The target, a bacterial PIN domain-containing protein: MTRYLLDTNVVARFCNPSDVQHQLATNAVSYLLTQQDECFLTAQVLIEFWVVATRPVEVNGLGWTVEQVRNTIDQLIDRFPLVEESSQIFPNWLNLATTSKVKGKRIHDIRILAVMLAHEITHLLTFNPNDFTTAPSAAPEAIASNITIVHLQELATSELDKR

The starting design, a 74-residue minibinder: MTPEEKHQQAVLRDELDLVESLIEQARKASVAERKRLGYKIKTLMMHVEQKWGYLPEDSAIYYHRLKAEFEPLQ

Predicted structure:
Amino acid sequence: MTRYLLDTNVVARFCNPSDVQHQLATNAVSYLLTQQDECFLTAQVLIEFWVVATRPVEVNGLGWTVEQVRNTIDQLIDRFPLVEESSQIFPNWLNLATTSKVKGKRIHDIRILAVMLAHEITHLLTFNPNDFTTAPSAAPEAIASNITIVHLQELATSELDKR
Amino acid sequence: MTPEEKHQQAVLRDELDLVESLIEQARKASVAERKRLGYKIKTLMMHVEQKWGYLPEDSAIYYHRLKAEFEPLQ
Repeated sequence: MTRYLLDTNVVARFCNPSDVQHQLATNAVSYLLTQQDECFLTAQVLIEFWVVATRPVEVNGLGWTVEQVRNTIDQLIDRFPLVEESSQIFPNWLNLATTSKVKGKRIHDIRILAVMLAHEITHLLTFNPNDFTTAPSAAPEAIASNITIVHLQELATSELDKR
Repeated sequence: MTPEEKHQQAVLRDELDLVESLIEQARKASVAERKRLGYKIKTLMMHVEQKWGYLPEDSAIYYHRLKAEFEPLQ
């Protein structure tokens, strides 16, 4: 039984039937659940989703109203457990940030890993695994030794084809 | 029917079979375990709904039966 966090880019595709990767996202999540795995959400992922969903289409957003986004988030948390904010997240984040030597805006990705450590979530499902390598020389597993980054398209080509 | 349609029908039937098994488990479960199983049931049923166009009539009847059986467990 493997515990997965759904990255923001997975949630965005999962929630938008017009996205070319929508079916890939929904199939991957369903496949994991049929393998007796669990899929989780975090507050940070939902906040990032809000930003993407409300942004105008002209600048790569979904152009949704606040009400559409709220209804979508209510549906998401009805279907996926939302992990709690915990007092361990900030210390975990500070230690990971220090040891990974991440700079600039990529520090927000380190917070996702810190939440995963606090909740013993070992796998991150994402379309963009390189966001979590932080530097060309750093592997995701080196940043957080118990964290595995799962590239959804690689999962789809190897596991979903069997279904 | 195309190979894609055959594949999708098989996937959706396996998901409905899993939903039936999870409902059986939820009937016997503690409150906390029923909530955990409920997340999986709802997500799998949503996936079936998203692909309704692939669903043959016998599987659509099966889906509606399972939905009715799940309602009182929520």

The site comprised a target helix running through Thr26, Ser30 and Thr34, the nearby Phe14, the stretch from Asp78 to Pro81, and the chain end at Arg163. The binder met it with its first two helices. All structures and outcomes here were computed predictions, and none was measured in a laboratory.

## Trial 1: H7F and E15A

Binder His7 lay against target Lys162 and Arg163, hydrogen-bonding to the latter's backbone, while Glu15 bonded to target Ser30 and paired with Arg163. The predicted verdict was a large loss. No reliable pose emerged, so the removal of polar anchors was only a possible cause.

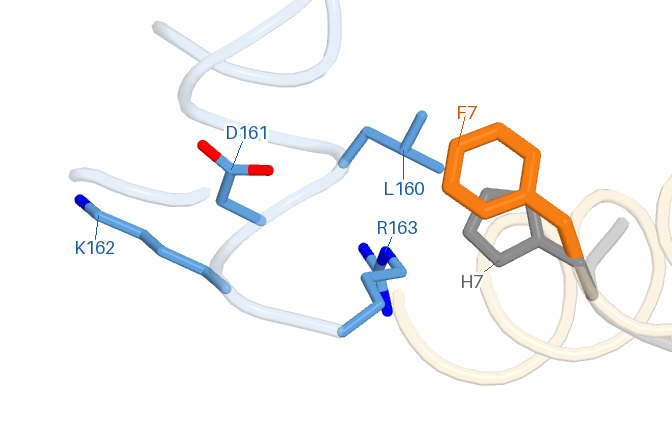
H7F beside target Leu160 to Arg163, with the old side chain gray, the new one orange and target residues blue. Only one of the repeated predictions is pictured each time, with dashes for its possible hydrogen bonds; the text counts only contacts that most of the models share.

## Trial 2: Y39E and H47N

Binder Tyr39 covered target Asp78 to Pro81, and His47 touched target Thr26 and hydrogen-bonded to Asn27 and Ser30. The substitutions sharply lowered predicted affinity. The binder could not be placed confidently, though a carboxylate near target Asp78 might have been repelled.

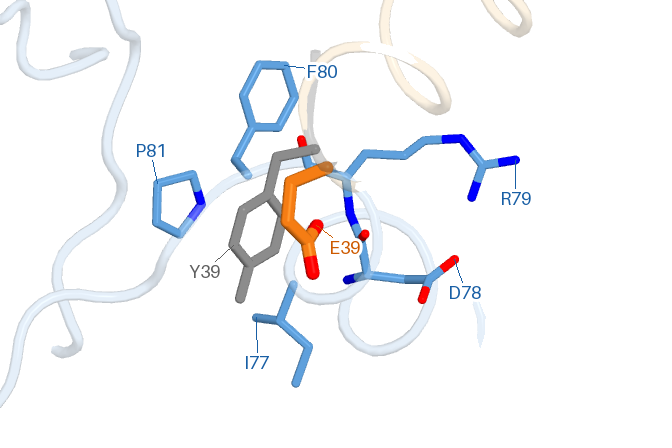
Y39E, laid onto the earlier design's pose, beside target Ile77 to Pro81.

## Trial 3: H7E and H47Q

Both histidines were replaced, one facing the target's chain end and the other its Ser30 helix. In this binder, the pair was a major setback for modelled binding. The pose was again uncertain, leaving no contacts to interpret.

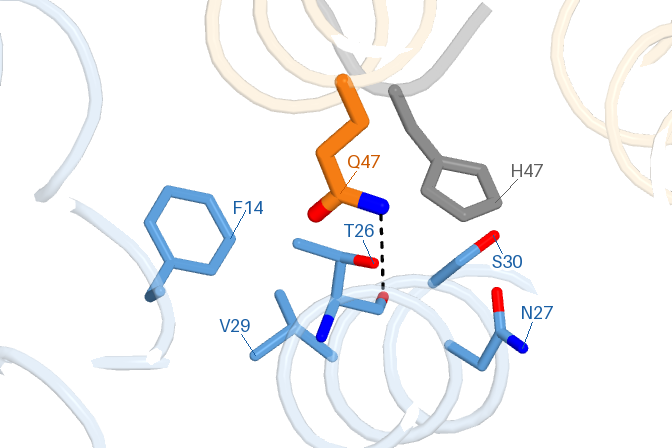
H47Q near target Phe14, Thr26, Asn27 and Ser30.

## Trial 4: H47I and Q50M

Binder His47 and Gln50 both rested on target Thr26, with the histidine also bonding to Asn27 and Ser30. The computed result was a large gain, and the variant became the running best. Ile47 lay against target Phe14, Val29 and Ser30, and Met50 joined it on Phe14. Burying this hydrophobic patch probably outweighed the lost hydrogen bonds, although neither substitution could be credited alone.

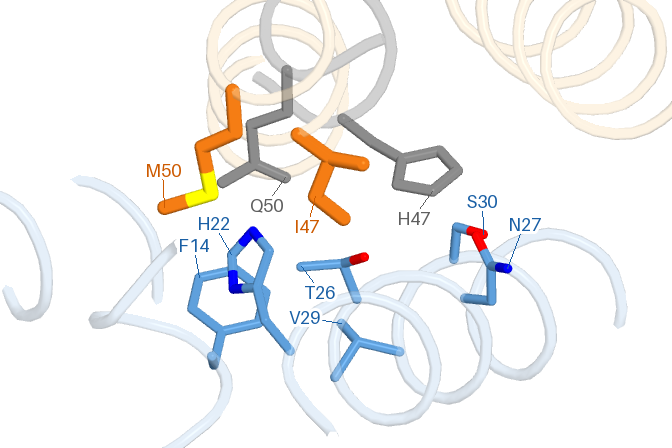
H47I and Q50M among target Phe14, Thr26, Val29 and Ser30.

## Trial 5: K42N

Binder Lys42 lay along target Asp78 and Arg79, holding the aspartate by a salt bridge and a bond to its backbone. The substitution cut expected affinity steeply. Asn42 made only a backbone hydrogen bond with target Arg79, suggesting that lysine's reach and charge mattered.

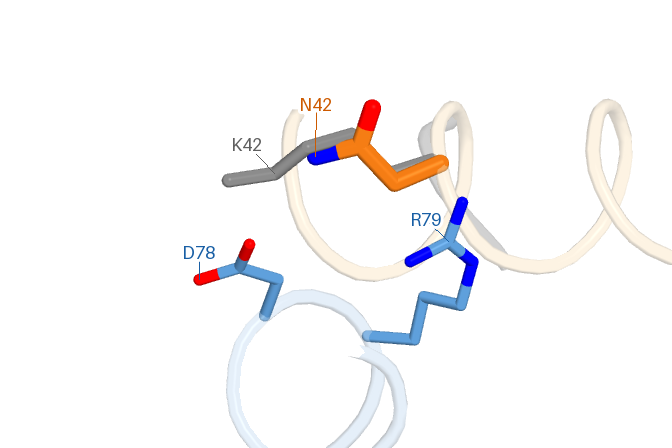
K42N opposite target Asp78 and Arg79.

## Trial 6: Y39N and M50L

Binder Tyr39 spanned target Asp78 to Pro81, and Met50 touched target Phe14. Introduced together, the substitutions were a severe setback for predicted binding. Asn39 only grazed the target, and Leu50 met target His22 instead of Phe14. Either loss of packing could have been responsible.

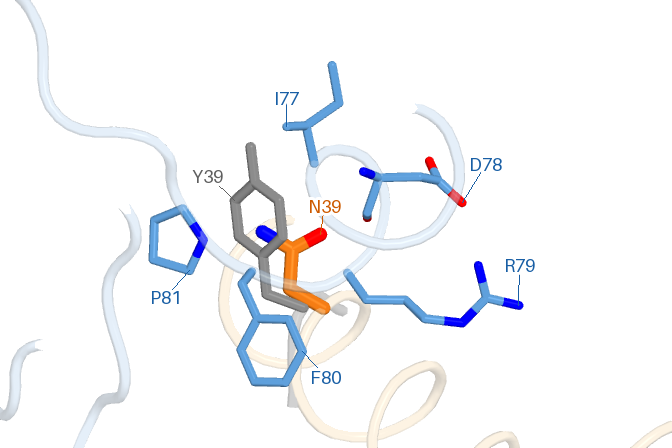
Y39N beside target Ile77 to Pro81.

## Trial 7: Y39M and L44A

Tyr39, on the target's Asp78 to Pro81 stretch, was changed along with binder Leu44, which contacted target Ser30 and Leu33. The modelled verdict was a heavy loss. Met39 kept all the ring's partners except Asp78, while Ala44 scarcely reached Leu33. Both changes plausibly left less surface buried.

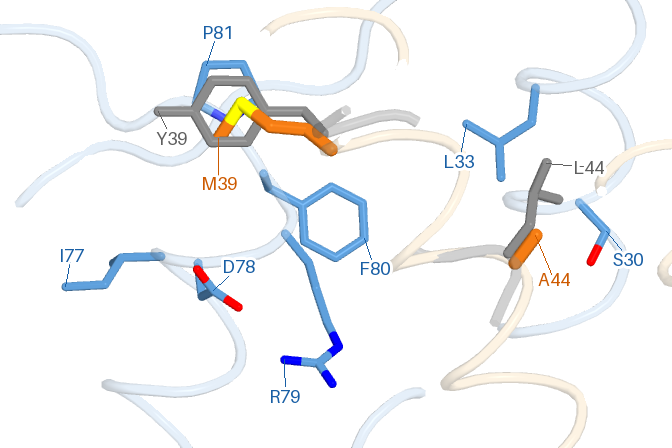
Y39M and L44A with target Ser30, Leu33 and Ile77 to Pro81.

## Trial 8: Y39F and K42Y

Binder Tyr39 and Lys42 shared target Asp78 and Arg79, with the lysine supplying the salt bridge. Replacing them greatly reduced predicted affinity. Phe39 preserved the ring's contacts, but Tyr42 merely leaned on target Arg79. The broken charge pair was the likelier cause, consistent with K42N.

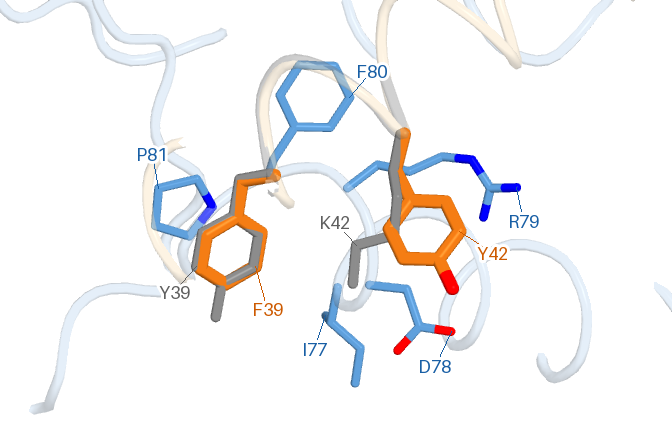
Y39F and K42Y against target Ile77 to Pro81.

## Trial 9: V31G and L44M

Val31 sat in a binder loop without lasting target contact, while Leu44 touched target Ser30 and Leu33. The pair was an improvement for computed binding and was carried forward. Met44 kept the same partners, and binder His7 gained a hydrogen bond to target Glu159. Flexible methionine may have fitted better, but an effect of the loop glycine could not be excluded.

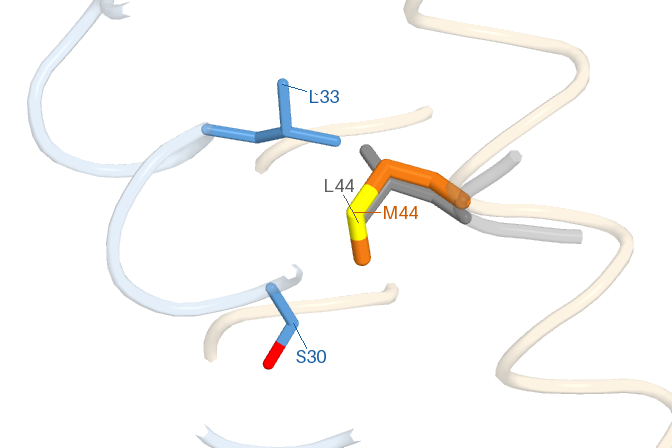
L44M beside target Ser30 and Leu33.

## Trial 10: H7F and E15W

Binder His7 now bonded to target Glu159 and touched Leu160 and Arg163, while Glu15 bonded to target Ser30. The prediction was a large loss. Phe7 retained only Arg163, and Trp15 lay across target Ser30 and Thr34. The bulky indole may have displaced the first helix, since binder Gln8 and Val11 also lost contacts.

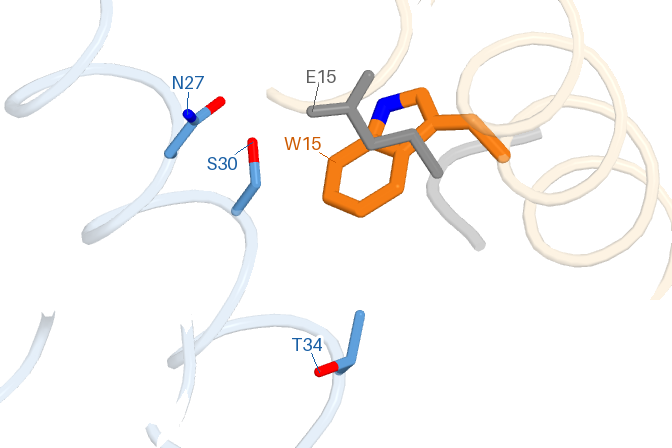
E15W near target Asn27, Ser30 and Thr34.

## Trial 11: Y39F and M46E

Binder Tyr39 rested on target Asp78 to Pro81, and Met46 bridged target Phe14 and Arg79. The substitutions lowered modelled affinity. Phe39 again kept the ring's contacts, whereas Glu46 formed a salt bridge with Arg79 but left Phe14. The new charge pair apparently did not repay the lost nonpolar contact, though the missing hydroxyl may also have counted.

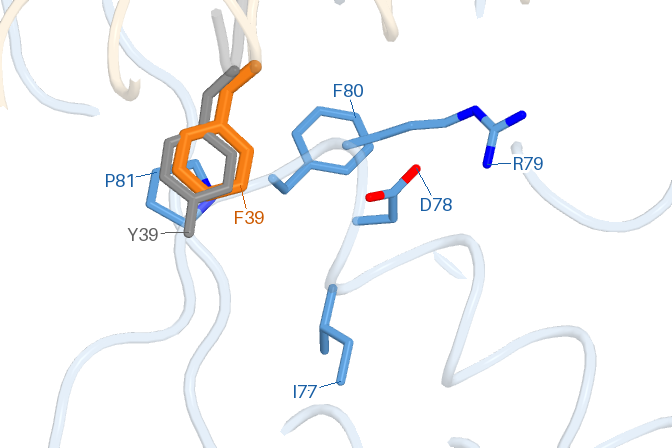
Y39F against target Ile77 to Pro81.

## Trial 12: M46V

Binder Met46, between target Phe14 and Arg79, was next replaced alone. This was a setback for predicted binding. Val46 reached only Arg79, suggesting that hydrophobicity was insufficient without the length to meet Phe14.

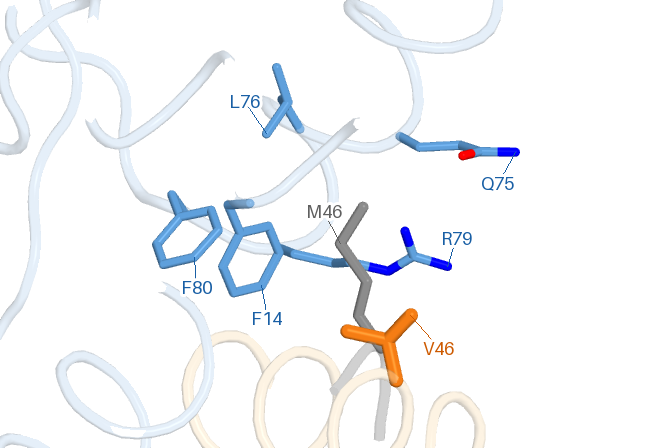
M46V among target Phe14, Arg79 and Phe80.

## Trial 13: L18V and E49L

Binder Leu18 lay on target Leu33 and Thr34, while Glu49 had no persistent target partner. The computed verdict was a steep loss. Val18 just brushed Thr34, Leu49 made no lasting contact, and binder His7 lost its hold on the target's chain end. A loosened first helix was one possible explanation.

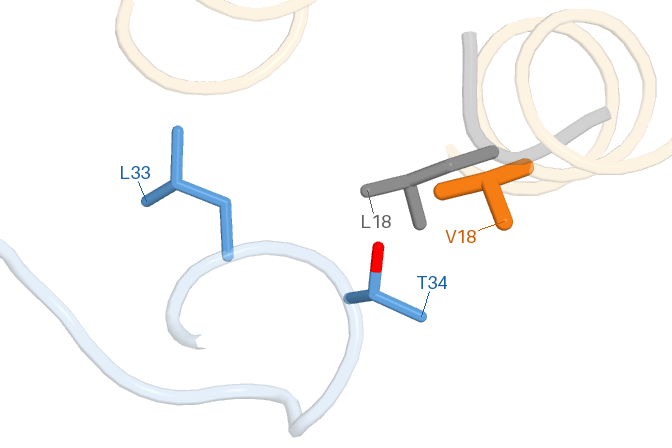
L18V beside target Leu33 and Thr34.

## Trial 14: E15A

Binder Glu15 touched and hydrogen-bonded to target Ser30. Shortening it raised predicted affinity, giving a new running best. Ala15 hardly met Ser30, but binder Ala10 now reached target Arg163. Glutamate may have cost more in crowding or desolvation than its bond returned. The same substitution had accompanied a large loss in trial 1, but with H7F and in the starting design, where Glu15 still paired with Arg163.

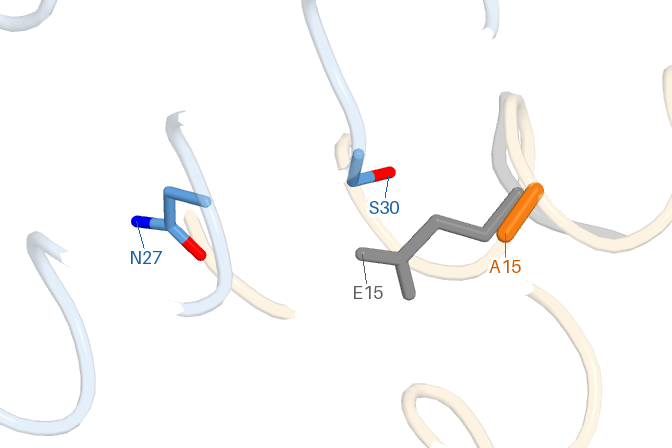
E15A near target Asn27 and Ser30.

## Trial 15: H7F and L18T

Binder His7 engaged target Glu159 and Leu160, and Leu18 covered target Leu33 and Thr34. The pair was roughly neutral for modelled binding and was not retained. Phe7 gave up the hydrogen bond but added packing on target Arg163, while Thr18 kept Thr34. The effects may have been small or may have cancelled.

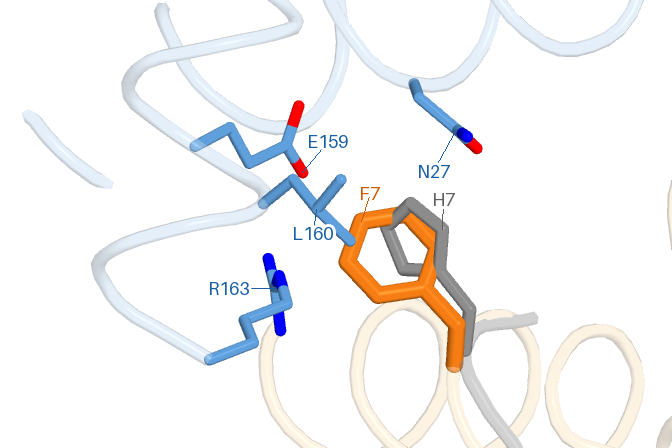
H7F among target Glu159, Leu160 and Arg163.

## Trial 16: T43V

Binder Thr43 sat against target Leu33 and Phe80 and bonded to the backbone of Arg79. The predicted verdict was essentially neutral, and the running best stood. Similarly shaped Val43 touched all three, suggesting that fit mattered more than the hydroxyl.

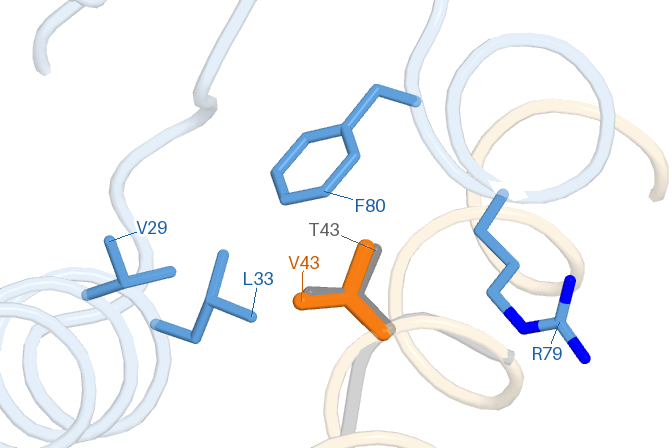
T43V among target Leu33, Arg79 and Phe80.

## Trial 17: E4D and Y39I

Binder Glu4 only skimmed target Gln23, whereas Tyr39 covered target Asp78 to Pro81. The substitutions strongly lowered expected affinity. Asp4 had no stable contact, and Ile39 retained only Arg79. A branched side chain was probably a poor replacement for the broad ring.

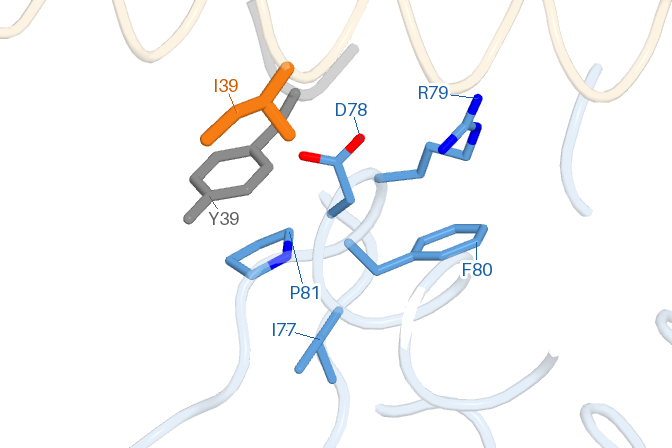
Y39I beside target Ile77 to Pro81.

## Trial 18: Y39R and I47M

Tyr39, on that same stretch, was changed together with binder Ile47, which touched target Phe14, Val29 and Ser30. This was a major setback for computed binding. Both new residues kept the old partners, so local contacts did not explain it, although binder Asp14 lost a salt bridge with target Arg163.

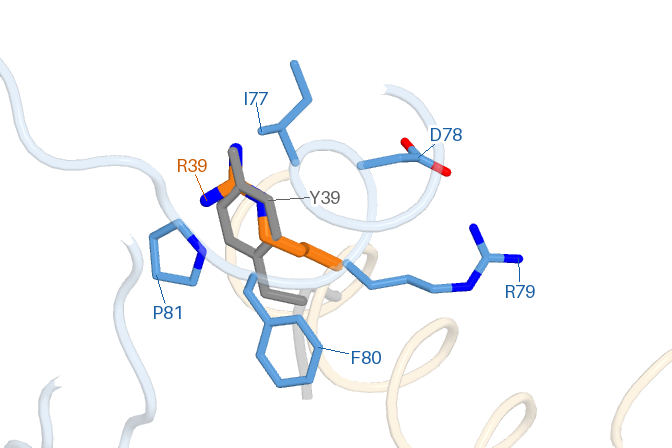
Y39R against target Ile77 to Pro81.

## Trial 19: V11Q and M50W

Binder Val11 lightly touched target Asn27, Ser30, Glu159 and Arg163, while Met50 rested on target Phe14. The prediction was a large loss. Gln11 only grazed Asn27, and Trp50 spread over target Phe14, His22 and Thr26. Its bulk may have shifted the binder, but the two effects were not separated.

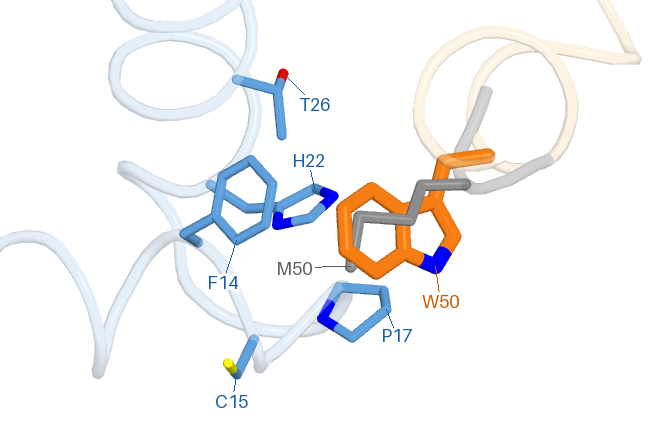
M50W among target Phe14, His22 and Thr26.

## The final design

The best design overall came from trial 14 and carried E15A, V31G, L44M, H47I and Q50M. It had a confidently modelled interface and was predicted to bind far better than the start.

Its sequence: MTPEEKHQQAVLRDALDLVESLIEQARKASGAERKRLGYKIKTMMMIVEMKWGYLPEDSAIYYHRLKAEFEPLQ

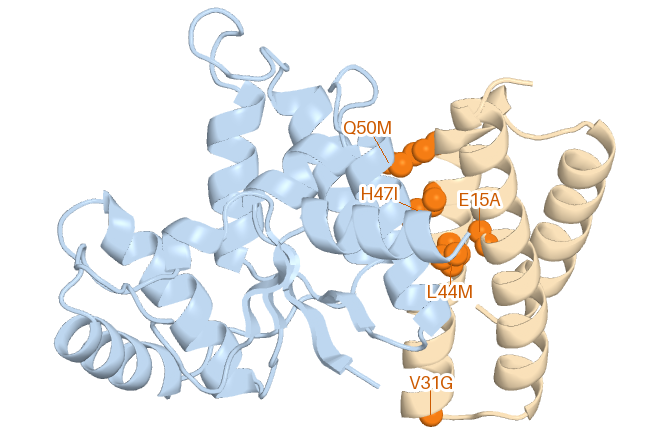
The final complex, with the target pale blue, the binder pale orange and side chains that differ from the start as orange spheres.

## What the target wanted

The predictions favored a nonpolar face on the binder's second helix, with Met46, Ile47 and Met50 around target Phe14, and Met44 against target Leu33. Beside it they favored Tyr39 across target Asp78 to Pro81 and Lys42 paired with Asp78. Binder position 43 accepted threonine or valine.

On the first helix, they favored a small alanine at position 15. Binder His7 and Leu18 held the target's chain end and Thr34 region, though phenylalanine and threonine together served about as well.

The clearest changes to avoid were removing the lysine at 42 and shortening the methionine at 46. On the evidence of paired substitutions only, the predictions also disfavored nonaromatic residues at 39, alanine at 44, valine at 18, and tryptophan at 15 or 50.